# Design review: a minibinder against FliT

The target is the flagellar protein FliT from Ammonifex.

Target sequence: MSERILETWLQLARLQREAITNRQKERLEHILAAKECLRRLLEKEGSLPSGEPAVSLVREILATEEEARLQLLEWKKEVRQEIDMLDRWREWAKNLYFTVRGRGES

Starting binder, the initial template: MSREEERERIRRRRRRAIAFLRAIVRHNGDPELRRAVEALARSGDDGDPGELLRVIDRVRRSPKADARSILGDRGLSSVVDRRFRAFVR

Predicted structure:
Amino acid sequence: MSERILETWLQLARLQREAITNRQKERLEHILAAKECLRRLLEKEGSLPSGEPAVSLVREILATEEEARLQLLEWKKEVRQEIDMLDRWREWAKNLYFTVRGRGES
Amino acid sequence: MSREEERERIRRRRRRAIAFLRAIVRHNGDPELRRAVEALARSGDDGDPGELLRVIDRVRRSPKADARSILGDRGLSSVVDRRFRAFVR
């Protein structure tokens, strides 16, 4: 039971990494919801399974999650840059609009 | 700077703004938003700055461009079970 949950978690972590790499916001949201459900199931299990297969799975989960985190930071940086540029173009367009209206030019 | 030089600078900046908007909406999957940006491009170099401003605001408000949900990093970090880190120590 618990080892199956860990295997499923690893699959979701890999899908999460892929969704972030491809900048797929909606898919990422669905994956995170599925991971939350799986987290709740794991809480009900009590202890994690013992033995090398479980340790190996958890180590791989943590490595996959770390790579996903790093790629998400890059995605956040790109989004921040887009917002900043939109704000700059908005300010320029606004000033141009008021300049044209203020001059009454055709 | 002459009036003609100023007008040409405005035209260049307008073209760059529209090119930037086209790049942003290309991959976000909202066809109505893409159509609005293409209509803006077809309005030409001397188009209405009010229309440009309205389209910029629409792009900014798009759910696919809503960076606040992505800029908050709790979604990814909060799903990692703390027991995993303790388990492999």
């Amino acid at each position: 039971m618990s080892e199956r949950i860990l295997e499923t978690w690893l699959q979701l972590a890999r899908l999460q990494r892929e969704a972030i790499t491809n900048r797929q916001k909606e898919r990422l949201e669905h994956i995170l919801a599925a991971k939350e459900c799986l987290r709740r199931l794991l809480e009900k299990e009590g202890s994690l399974p013992s033995g090398e297969p479980a340790v190996s799975l958890v180590r791989e989960i943590l490595a996959t999650e770390e790579e996903a985190r790093l790629q998400l930071l890059e995605w956040k940086k790109e989004v921040r840059q887009e917002i900043d540029m939109l704000d700059r173009w908005r300010e320029w367009a606004k000033n141009l609009y008021f300049t044209v209206r203020g001059r009454g030019e055709s | 700077m002459s009036r003609e030089e100023e007008r040409e600078r405005i035209r260049r900046r307008r073209r760059r703004a529209i090119a930037f908007l086209r790049a942003i909406v290309r991959h976000n999957g909202d066809p109505e938003l893409r159509r609005a940006v293409e209509a803006l491009a077809r309005s030409g170099d001397d188009g209405d700055p009010g229309e440009l401003l309205r389209v910029i605001d629409r792009v900014r408000r798009s759910p696919k461009a809503d960076a606040r949900s992505i800029l908050g990093d709790r979604g990814l970090s909060s799903v990692v079970d703390r027991r995993f880190r303790a388990f492999v120590r």

Nothing here is measured in a lab: every structure and every effect on binding is a computer model's prediction.

## The helical contacts

The first candidate, Arg13Gln/Phe84Leu, has no appreciable effect on predicted binding, so the template stands. Binder Phe84 fills a hydrophobic pocket that includes target Leu6, Trp9, Leu48 and Val58, and the smaller leucine keeps only Leu48 and Val58. Binder Gln13 adds target Trp89 alongside Trp92, which may offset that loss.

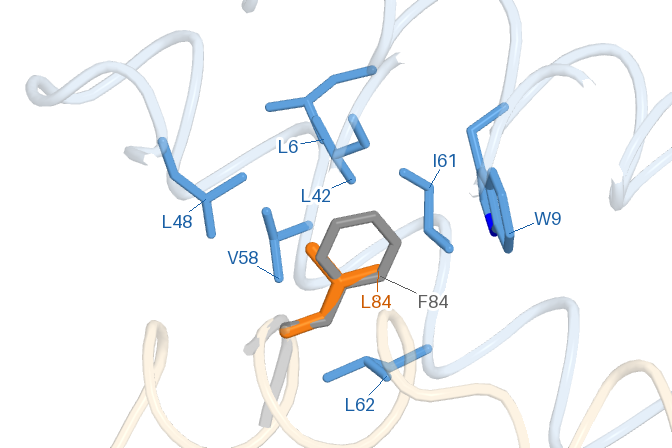
Phe84Leu, with the old side chain in gray, the new one in orange, and target residues including Trp9, Leu48 and Val58 in blue. These views use one predicted model apiece and draw its polar contacts as dashes; the discussion ignores those that don't recur across predictions.

By the model's reckoning, Asp57Met/Leu76Ile binds as well as the template, which stays. Methionine still lies against target Arg90 but cannot form the aspartate's salt bridge. Binder Ile76 reaches target Gln16 and Leu32 as well as Leu72, possibly in compensation.

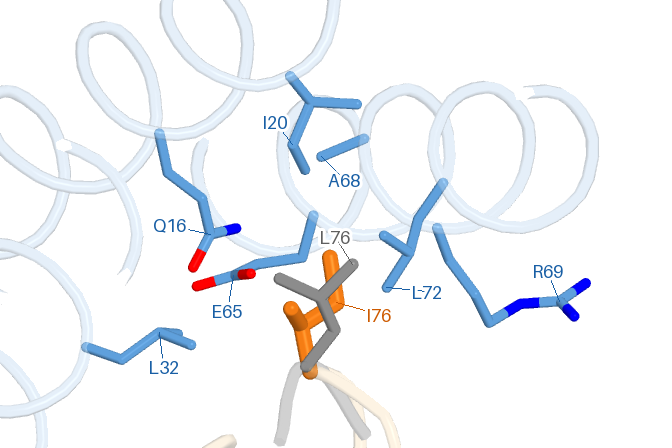
Leu76Ile near target Gln16, Leu32 and Leu72.

Ile24His/Gly75Ile is predicted to be neutral for binding and is set aside. Histidine gains a hydrogen bond to target Glu82 but gives up nonpolar contact with Leu86. Binder Ile75, despite its bulk, only grazes the nearby target leucines.

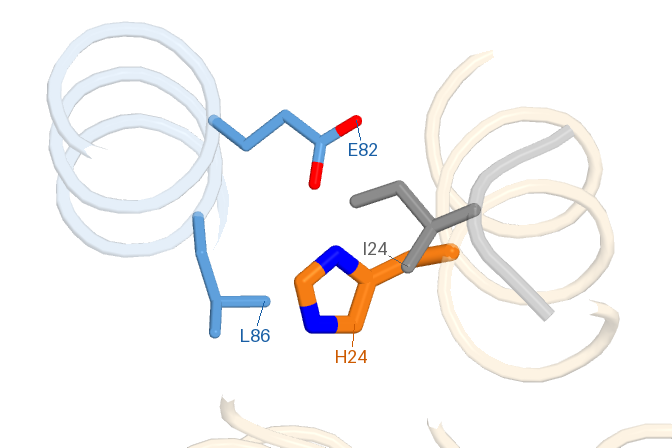
Ile24His beside target Glu82 and Leu86.

When Pro63Leu/Phe87Trp is modeled, the complex is greatly stabilized, and this candidate becomes the template. Binder Pro63 hardly reaches the target, whereas leucine settles against target Val79, Glu82 and Ile83. Nearby, binder Lys64 meets target Ile83, and binder Asp66 forms a salt bridge with target Lys25. The larger ring at 87 keeps target Leu48, Ala54, Val55 and Val58 and adds Pro49. Covering more nonpolar surface probably explains the gain, though neither change is tested alone.

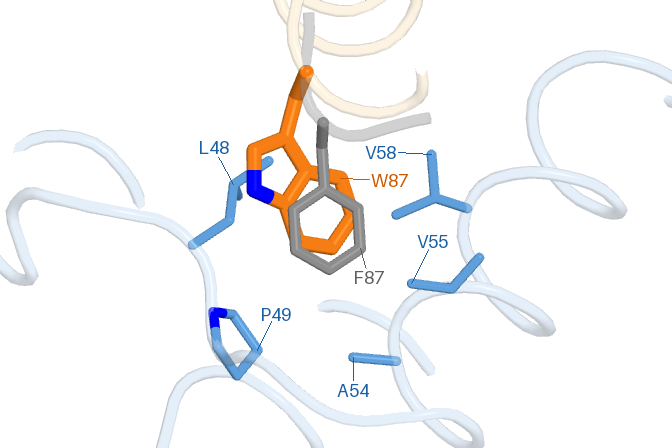
Phe87Trp among target Leu48, Pro49, Ala54, Val55 and Val58.

## The target's aromatic stretch and Glu65

For Arg13Gln/Ser78Ala, the computed result is parity with the template, and neither change is kept. Glutamine again spans target Trp89 and Trp92. Binder Ser78 only brushes target Glu65, while alanine makes a backbone hydrogen bond to Lys35, without evident benefit.

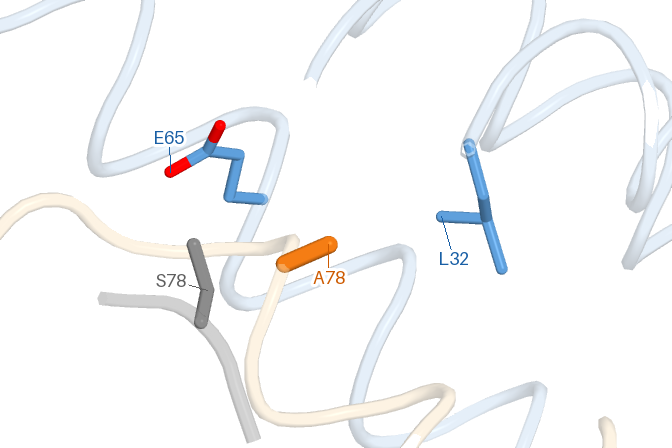
Ser78Ala near target Leu32 and Glu65.

Phe20Tyr/Pro49Asp is expected to be as good a binder as the template, which is retained. Tyrosine holds target Met85 and Leu86 but loses the phenylalanine's contacts with Glu82 and Trp89. Aspartate, though charged, rests on target Leu96 and Tyr97 as proline does.

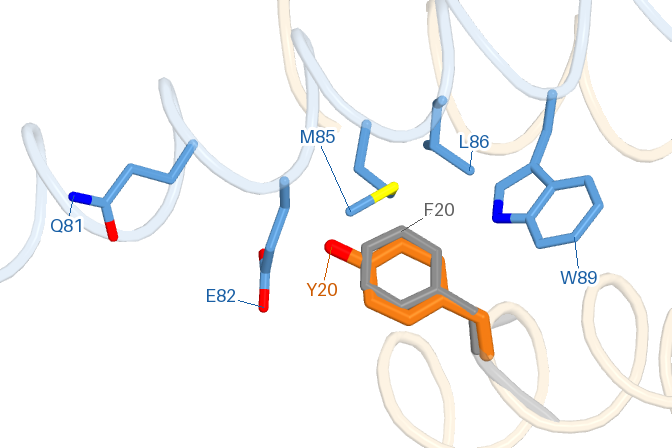
Phe20Tyr with target Glu82, Met85, Leu86 and Trp89.

Ala67Val/Val80Ser improves predicted binding and becomes the template. The branched valine at 67 sits against target Lys76 and Val79, which alanine scarcely reaches. In the binder's loop, Ser80 turns a glancing contact with target Glu65 into a hydrogen bond. Either the closer packing or the polar pairing could account for the gain.

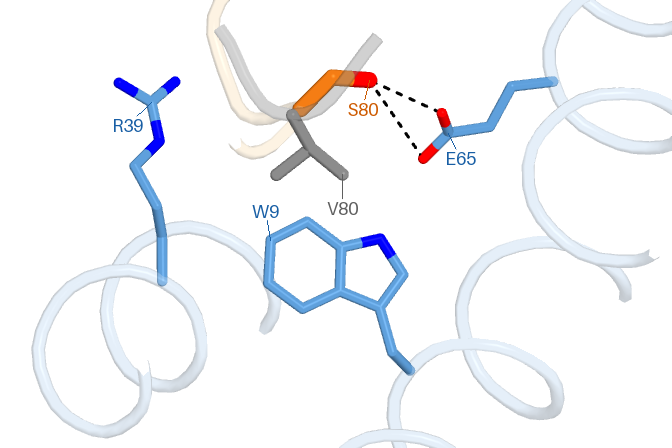
Val80Ser near target Trp9, Arg39 and Glu65.

The model rates Arg13Met/Arg85Leu as good a binder as the template, so both arginines stay. Methionine adds target Trp89 to Trp92, and leucine preserves the contact with target Leu62. These sites seem to use the arginines' hydrocarbon portions more than their charge. The bond from binder Ser80 to target Glu65 disappears without a net penalty.

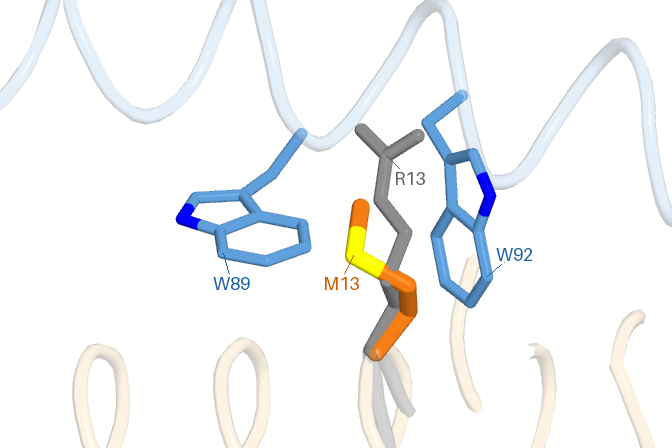
Arg13Met beside target Trp89 and Trp92.

Ile56Thr/Ser80Val is neutral for modeled binding and is not adopted. The smaller, more polar threonine keeps target Arg90 and exchanges Trp89 for Leu86. Valine trades the hydrogen bond to target Glu65 for packing against Trp9 and Leu62, suggesting that the loop has more than one workable arrangement.

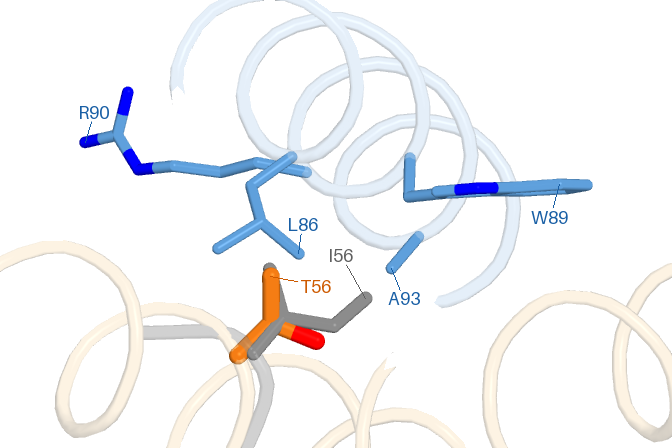
Ile56Thr among target Leu86, Trp89, Arg90 and Ala93.

## The patches around target Val58 and Tyr97

Modeling Ser78Ala/Trp87Ile leaves the stability of the complex about the same, and the template stands. Isoleucine loses the ring's contacts with target Leu6 and Leu48 but still covers Pro49, Ala54, Val55 and Val58. Binder position 78, previously without a steady partner, gains a backbone hydrogen bond to target Glu65 as binder Ser80 loses its own bond.

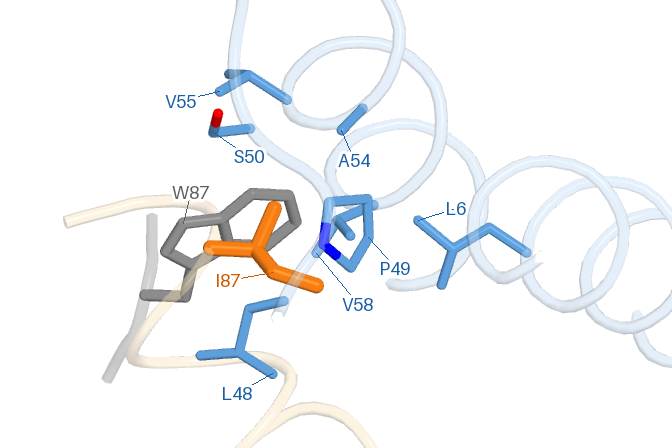
Trp87Ile with target Leu6, Leu48, Pro49, Val55 and Val58.

For Lys64Arg/Val88Ala, predicted binding is level with the template, which stays. Arginine leans on target Ile83 just as lysine does. Alanine gives up the valine's packing against target Val58 and Arg59, perhaps balanced by a new backbone hydrogen bond to Arg59.

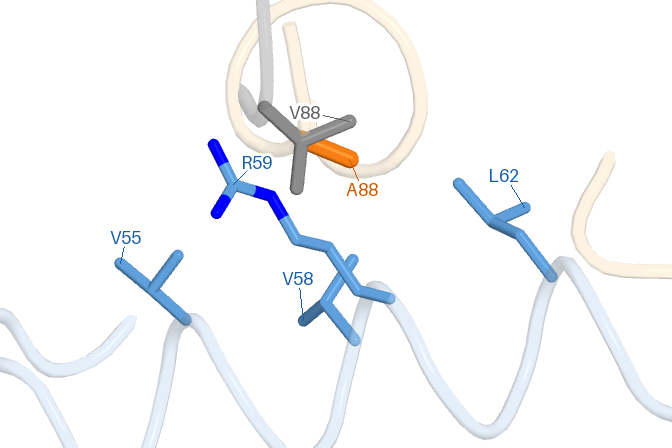
Val88Ala near target Val58 and Arg59.

Pro49Tyr/Lys64Ile is predicted to be a far worse binder than the template and is dropped. Tyrosine keeps target Tyr97 but loses Leu96, while isoleucine retains target Ile83. On the binder's first helix, Ile10, Arg16 and Phe20 lose target Leu96, Trp89 and Glu82, respectively, although other contacts form. The bulky ring may shift how the helices sit, but the change at 64 could also be responsible.

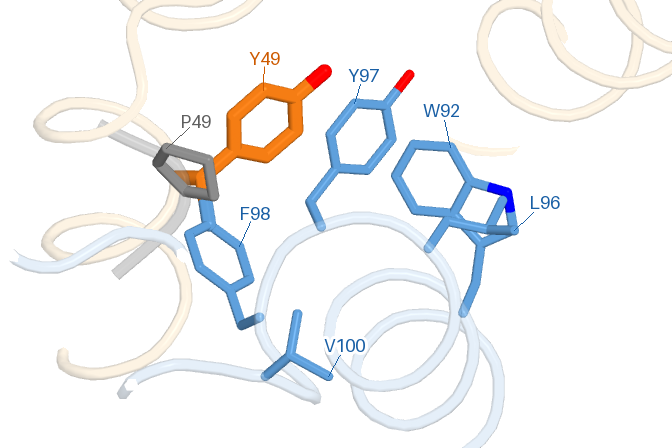
Pro49Tyr near target Trp92, Leu96 and Tyr97.

Asp57Glu/Trp87Ile has essentially no effect on predicted binding and is not carried forward. The longer glutamate preserves the salt bridge to target Arg90. Isoleucine again covers less than tryptophan, here target Leu48, Val55 and Val58, which appears to be enough.

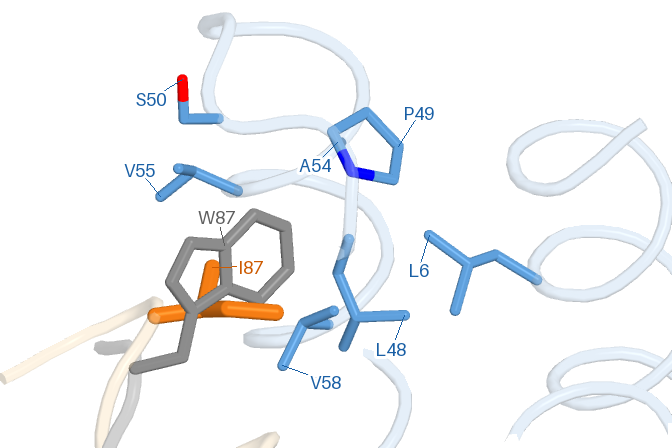
Trp87Ile among target Leu48, Val55 and Val58.

By the model's estimate, Arg13Lys/Gly50Leu binds as well as the template, which remains in place. Lysine adds target Trp89 to Trp92, like the other replacements at 13. Leucine lies against target Tyr97, which glycine only skims, but these additions bring no net gain.

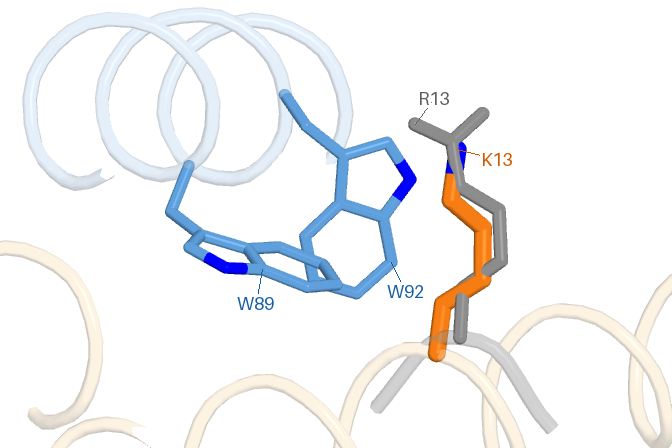
Arg13Lys beside target Trp89 and Trp92.

## The patch around target Val79 and the binder's loop

Leu63Val/Val67Ala is unfavorable for predicted binding and is discarded. The shorter valine at 63 keeps target Ile83 and picks up Leu86 but loses Val79. Alanine at 67 withdraws from target Lys76 and only brushes Val79. Both changes uncover the same target valine, a likely reason for the loss.

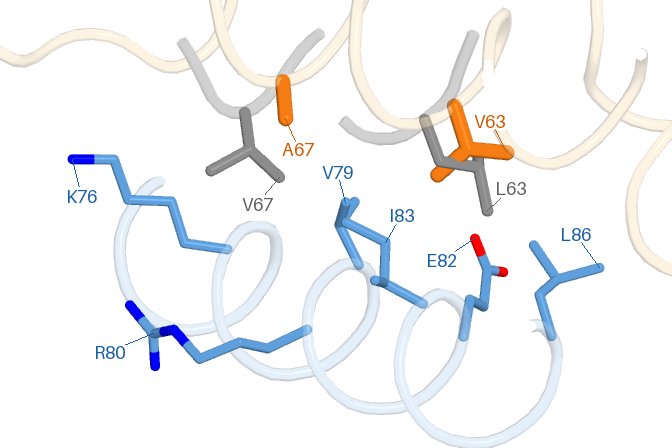
Leu63Val/Val67Ala with target Lys76, Val79, Ile83 and Leu86.

When Ser80Val/Asp81Asn is modeled, the complex is about as stable as before, so the template holds. Valine exchanges the bond to target Glu65 for contact with Trp9 and Arg39. The uncharged asparagine touches target Leu62 instead of Leu42.

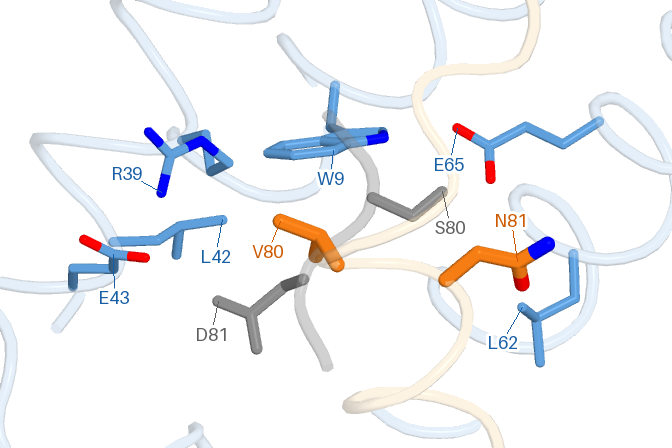
Ser80Val/Asp81Asn near target Trp9, Arg39, Leu42, Leu62 and Glu65.

For Leu76Ile/Val79Ser, computed binding matches the template, and neither change is kept. Isoleucine retains target Arg69 but loses Leu72. Binder position 79, only loosely engaged as valine, meets target Glu65 as serine, while binder Ser80 loses its hydrogen bond there.

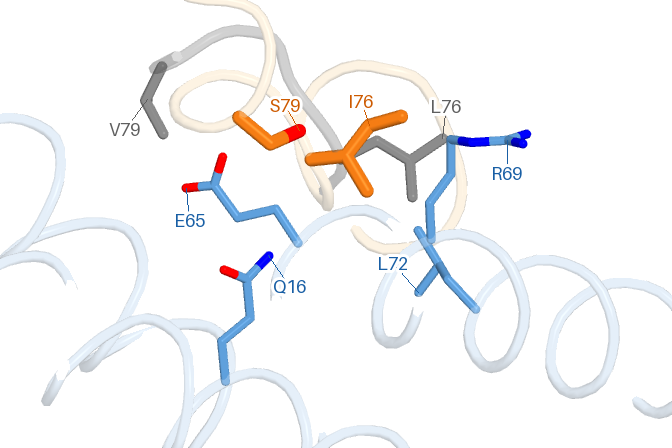
Leu76Ile/Val79Ser, with the old binder laid onto the new pose, near target Gln16, Glu65, Arg69 and Leu72.

## The whole interface

The best design overall carries Pro63Leu/Ala67Val/Val80Ser/Phe87Trp. It is predicted to bind far better than the starting binder, and its interface is modeled with confidence.

Final sequence: MSREEERERIRRRRRRAIAFLRAIVRHNGDPELRRAVEALARSGDDGDPGELLRVIDRVRRSLKADVRSILGDRGLSSVSDRRFRAWVR

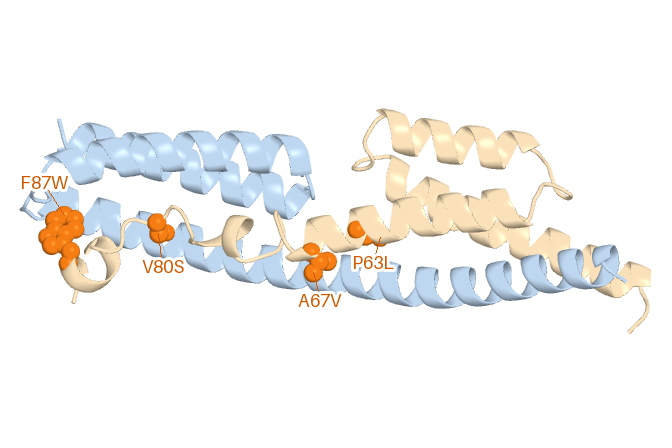
The final complex, with the target in pale blue, the binder in pale orange, and side chains that differ from the start as orange spheres.

The predictions favor nonpolar side chains at binder positions 63 and 67 that are large enough to cover target Val79 and its neighbors Lys76 and Ile83, as leucine and valine do. Both gains include a change here, and shortening the two together weakens predicted binding. Because all changes come in pairs, their individual shares remain uncertain.

The favored design also sets binder Phe84 and Trp87 into the hydrophobic surface around target Val58, with isoleucine tolerated at 87. Binder Phe20, Leu52, Leu53 and Ile56 line the target helix bearing Leu86, Trp89 and Ala93. Salt bridges join binder Glu6, Asp57, Arg60 and Asp66 to target Arg103, Arg90, Asp87 and Lys25, respectively, although the bridge from 57 appears dispensable.

The predictions show little preference among the long side chains tried at binder position 13, or between serine and valine at 80, so an extra contact or hydrogen bond need not mean a gain. They argue against trimming 63 and 67 together, and most strongly against combining tyrosine at 49 with isoleucine at 64.